User: How does a nanobody grip a largely helical surface where greasy side chains lie beside charged ones and exposed backbone? My target is a putative pterin-4-alpha-carbinolamine dehydratase from Betaproteobacteria.

Target: MNPLLTQKCKPLEGGQPMGPSEIEAHLRQSDGWTLKDGAIEKTYTFRNYHETMAFVNALAWIAHAEDHHPDLLVKYSSCQVRFNTHSVGGISINDFICAAKADALLG

Starting nanobody: QVQLVESGGGLVQAEGSLRLSCLVSGDVFSNSFKGWYRQAPGKQREFVARILPSGTTKYADSVRGRFTISKDNSKKTLYLQMGSLQPEDTAVYYCRLIFLGEYWGQGTQVTVSS

Expert: It needs to cover nonpolar surface while finding partners for the polar groups it buries. All structures and effects here come from computation, not experiment. Numbering is sequential along each chain, not by an antibody scheme, and each variant is compared with the parent, the best design so far.

User: Rate P53V in the binder: helps, hurts, or neutral?

Expert: Hurts, by prediction. Like proline, valine at this CDR2 position rests against target His50, Glu51 and Ala54. However, its neighbours lose a hydrogen bond to target Asn48 and two backbone bonds to Glu51, gaining only a side-chain bond to Glu51. Proline's ring probably holds the loop in shape.

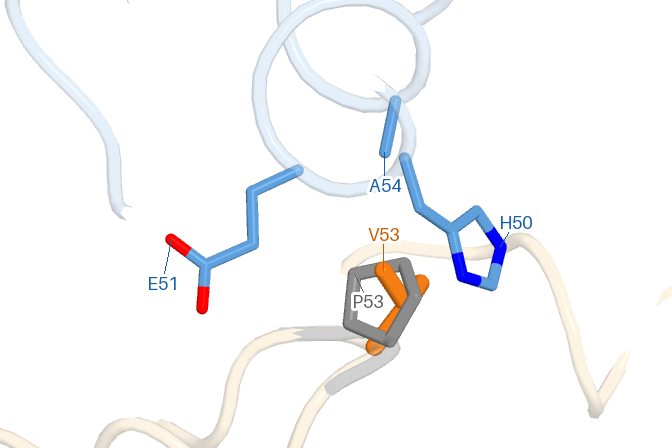
P53V beside target His50, Glu51 and Ala54, with the old side chain gray, the new one orange and target residues blue. Here and below, any dashes link polar atoms that lie close in one sampled model; some don't hold up in repeat predictions, and the text doesn't count them.

User: Is T56I harmful or helpful?

Expert: Very harmful, the predictions suggest. Binder Thr56 hydrogen-bonds to target Glu51 through both backbone and hydroxyl. The variant has no reliable pose, but isoleucine's lack of a hydroxyl is a plausible cause.

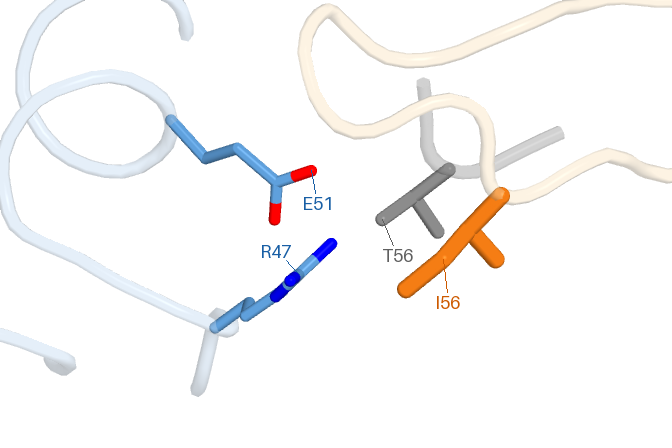
T56I with target Arg47 and Glu51.

User: Is S54A tolerated without loss of affinity?

Expert: Yes, with predicted affinity about unchanged. Alanine keeps the backbone bonds to target Arg47 and Glu51 and adds packing against Arg47. That may offset losing serine's bond to target Asn48 and binder Gly55's bond to Glu51. The parent keeps serine.

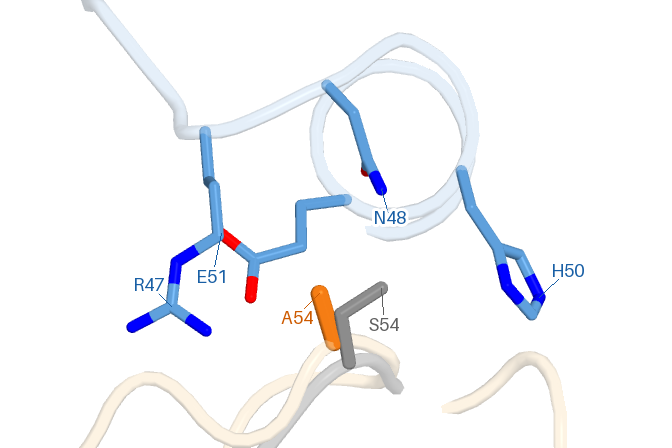
S54A with target Arg47, Asn48, His50 and Glu51.

User: If S32Y, K58L and I98V were the only differences from the parent, would binding remain the same?

Expert: No, it is predicted to fall sharply. Leucine cannot make binder Lys58's bond to the backbone of target Gly107, valine shortens a side chain lying on target Ala58 and Trp61, and tyrosine adds bulk where serine has no steady contact. No dependable pose emerges, and the blame cannot be divided.

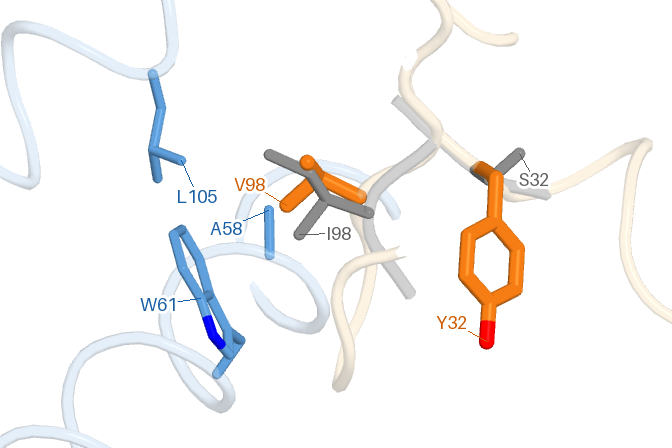
I98V and S32Y, overlaid on the parent's pose, with target Ala58, Trp61 and Leu105.

User: If you tried F33L, L52I and G55S, what would you anticipate?

Expert: A steep decline in predicted binding. In the parent, Phe33 covers target Ala54, Phe55, Ala58, Leu105 and Leu106, Leu52 meets target Phe46 and Glu51, and Gly55's backbone bonds to Glu51. Reshaping all three may spoil the fit, though the variant cannot be placed with confidence.

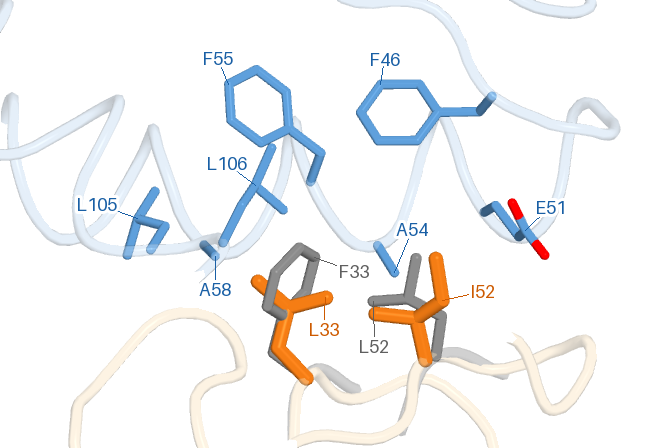
F33L and L52I with target Phe46, Glu51, Ala54, Phe55, Ala58, Leu105 and Leu106.

User: How's binding affected by L52R, K58S and L100Q?

Expert: Very negatively in the predictions, which give no trustworthy pose. Arginine puts a charge where binder Leu52 meets target Phe46, serine probably cannot reach target Gly107, and glutamine replaces a leucine resting on target Asn57. Any of these could contribute.

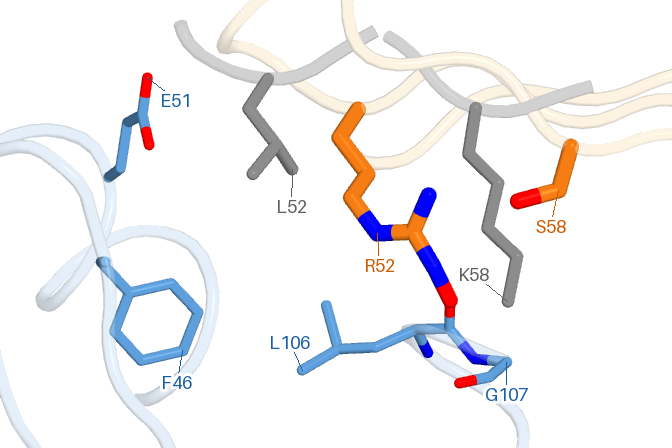
L52R and K58S with target Phe46, Glu51, Leu106 and Gly107.

User: Rate G101E: helps, hurts, or neutral?

Expert: Helps, as modelled, and it joins the parent. Glycine and glutamate at this CDR3 position both only graze target Trp61, so the contacts do not explain the gain.

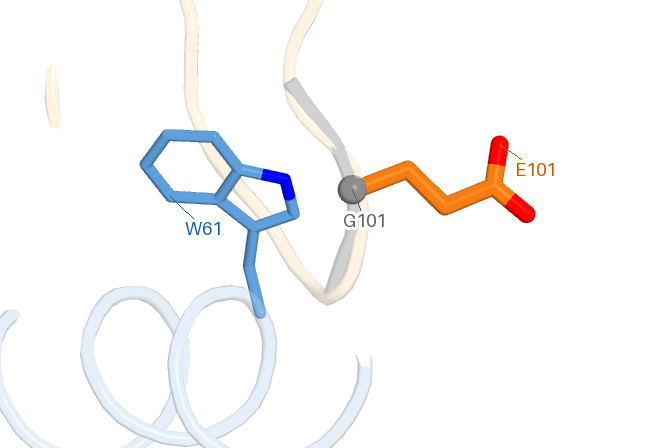
G101E with target Trp61.

User: Is L100G harmful or helpful?

Expert: Apparently very harmful to predicted binding. Binder Leu100 lies against target Asn57, and their backbones share a hydrogen bond. Glycine removes the side chain and may loosen CDR3 in this parent, but there is no reliable pose to check.

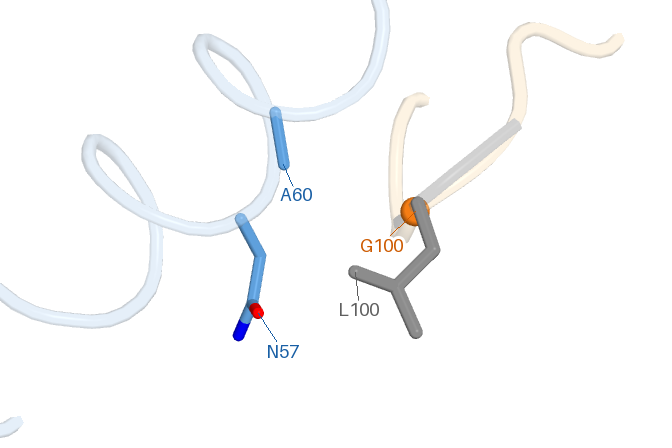
L100G with target Asn57 and Ala60.

User: Is L52I tolerated without loss of affinity?

Expert: No, much of the predicted affinity is lost. Binder Leu52 fits against target Phe46 and Glu51, whereas the variant finds no convincing placement. Isoleucine is just as large but branches nearer the backbone, suggesting that shape matters here.

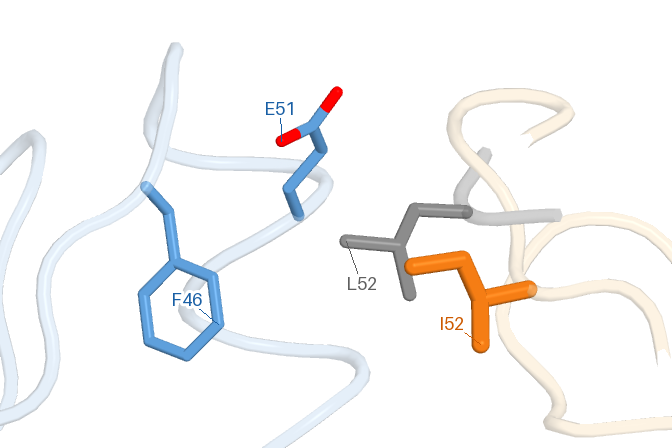
L52I with target Phe46 and Glu51.

User: If S54R were the only difference, would binding remain the same?

Expert: No, it is expected to drop greatly. Binder Ser54 nestles among target Arg47, Asn48 and Glu51, bonding to each. The variant's pose is uncertain, but arginine may be too bulky there, or be repelled by Arg47.

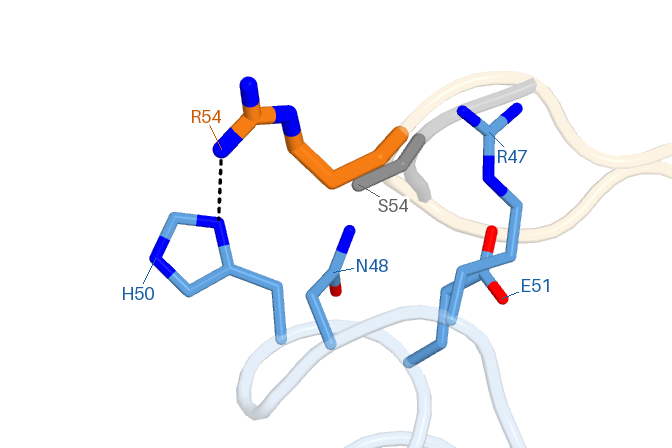
S54R with target Arg47, Asn48, His50 and Glu51.

User: What would you anticipate from T56L?

Expert: A large computed decline. In this parent, Thr56 hydrogen-bonds to target Arg47 and Glu51, while leucine merely brushes Arg47. Binder Leu52 also leaves target Phe46, and binder Ser54 loses its bonds to Arg47 and Asn48. New contacts with target His50, Glu51 and Trp61 do not compensate. Together with T56I, this points to a need for threonine's hydroxyl.

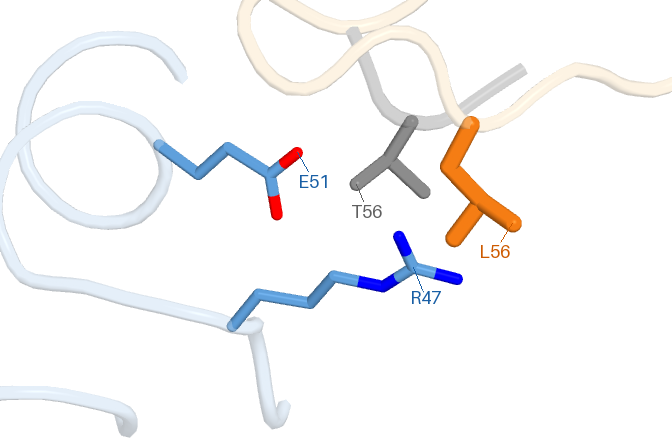
T56L with target Arg47 and Glu51.

User: How's binding affected by F33I, S54A and L100G?

Expert: Positively, by prediction, and all three are carried forward. Binder Ile33 touches only target Ala54, a fraction of phenylalanine's patch. Binder Ala54 keeps its backbone bonds but loses target Asn48, and Gly100 gives up the bond to target Asn57.

Meanwhile, binder Arg50 gains packing on target Leu106, Arg96 bonds to the backbone of target Ala104, and Ile98 shifts from target Trp61 to Leu105. Binder Gly55's bond to Glu51 and Lys58's packing on Gly107 disappear. The interface may be settling differently, which could explain why L100G, so damaging alone, is acceptable here. No single mutation can take the credit.

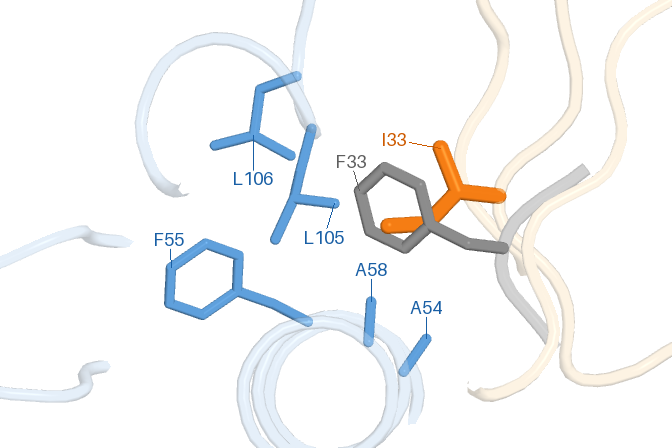
F33I with target Ala54, Phe55, Ala58, Leu105 and Leu106.

User: Rate E101P: helps, hurts, or neutral?

Expert: Neutral, as modelled, so glutamate stays. Binder Glu101 now rests against target Trp61, and proline does the same, suggesting that the charge is dispensable.

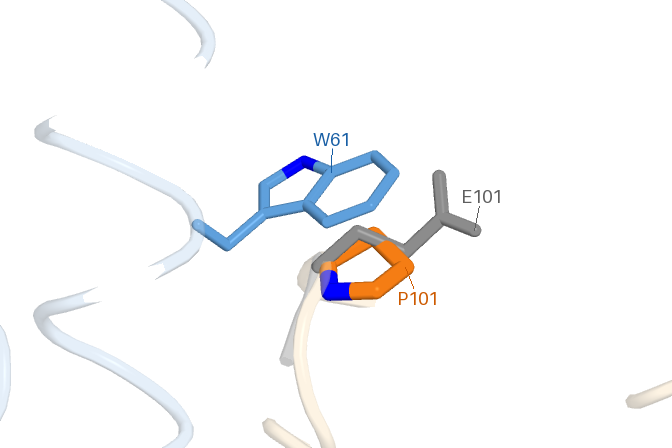
E101P with target Trp61.

User: Is combining R50L, A54E and R96K harmful or helpful?

Expert: Severely harmful, by prediction, with no dependable pose. Binder Arg50 and Arg96 bond to the target backbone at Leu106 and Ala104. Leucine's side chain cannot do that, and lysine may not reach. Glutamate would also sit near target Glu51, a like charge. These effects cannot be separated.

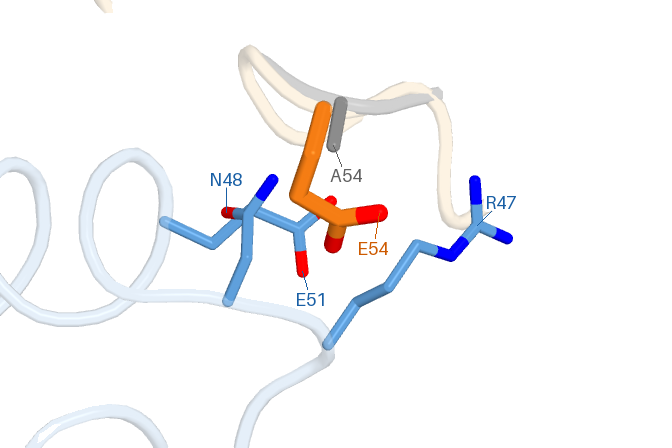
A54E, overlaid on the parent's pose, with target Arg47, Asn48 and Glu51.

User: Is N31D tolerated without loss of affinity?

Expert: Yes, and predicted affinity even improves, making this the new parent. Aspartate keeps asparagine's hydrogen bond from CDR1 to target His50, and binder Ala54 gains packing against target Arg47. A carboxylate may be the stronger partner for histidine, especially if the ring is protonated.

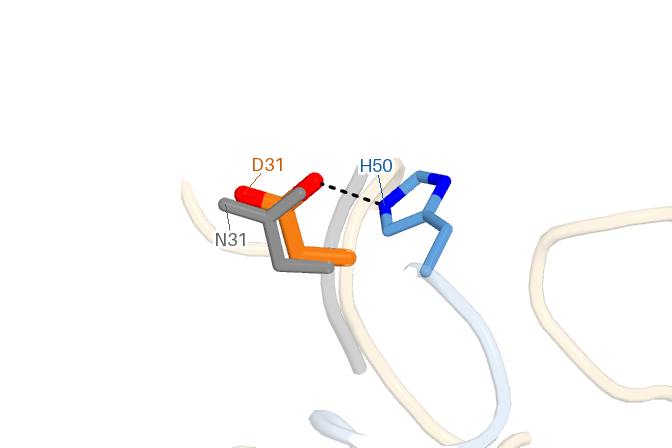
N31D with target His50.

User: If only L52F, F99M and E101V changed, would binding remain the same?

Expert: No, a large decrease is predicted. Binder Phe99 has no steady contact in this parent, Glu101 lies on target Trp61, and Leu52 meets target Phe46 and Glu51. Given L52I, the larger phenylalanine is a suspect, but it is not isolated and the variant's pose is unresolved.

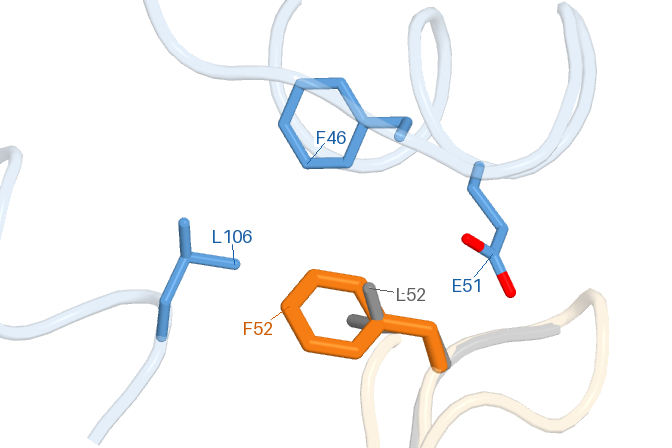
L52F, overlaid on the parent's pose, with target Phe46, Glu51 and Leu106.

User: If you tried S30R, A54K and T56I, what would you anticipate?

Expert: A major decline in computed binding, without a credible pose. Binder Ser30 only skims target His50. Lysine may crowd position 54, and isoleucine removes the hydroxyl that bonds to target Arg47 and Glu51. T56I is damaging alone in an earlier parent, but its share here is unknown.

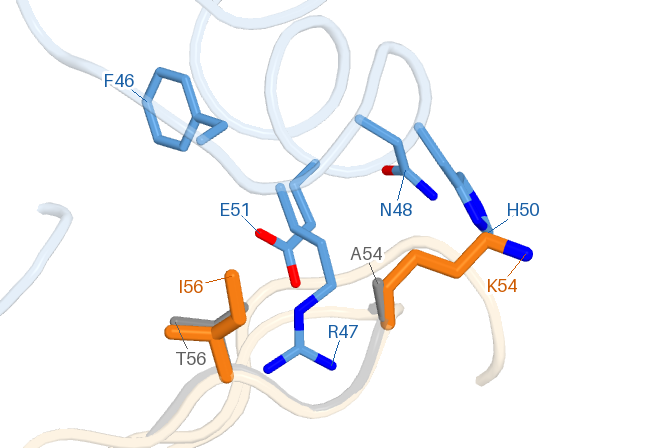
A54K and T56I, overlaid on the parent's pose, with target Phe46, Arg47, Asn48, His50 and Glu51.

User: Which design comes out best?

Expert: The one carrying N31D, F33I, S54A, L100G and G101E. It is predicted to bind far better than the start, with a confidently modelled interface.

Its sequence: QVQLVESGGGLVQAEGSLRLSCLVSGDVFSDSIKGWYRQAPGKQREFVARILPAGTTKYADSVRGRFTISKDNSKKTLYLQMGSLQPEDTAVYYCRLIFGEEYWGQGTQVTVSS

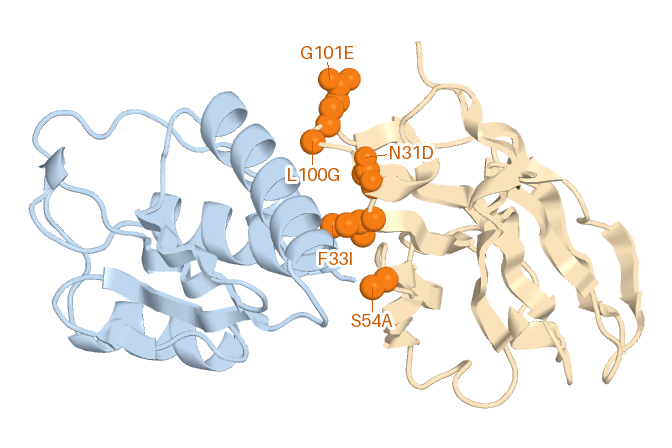
The final complex, with the target pale blue, the binder pale orange and side chains that differ from the start as orange spheres.

User: What does this target want from a binder?

Expert: The predictions favor a closely fitted CDR2 around target Phe46, Arg47 and Glu51: leucine at 52, proline at 53, a small serine or alanine at 54, and threonine's hydroxyl at 56. Around it, they favor binder Asp31 facing target His50, and Arg50, Lys58 and Arg96 bonding to the target backbone at Leu106, Gly107 and Ala104. Nonpolar binder Ile33 and Ile98 cover target Ala54, Ala58 and Leu105, while glutamate or proline at 101 can rest on target Trp61.

They argue against reshaping binder Leu52, long charged side chains at 54, and greasy replacements for Thr56. Glycine at 100 fares well only in company with F33I and S54A, so those mutations are best kept together.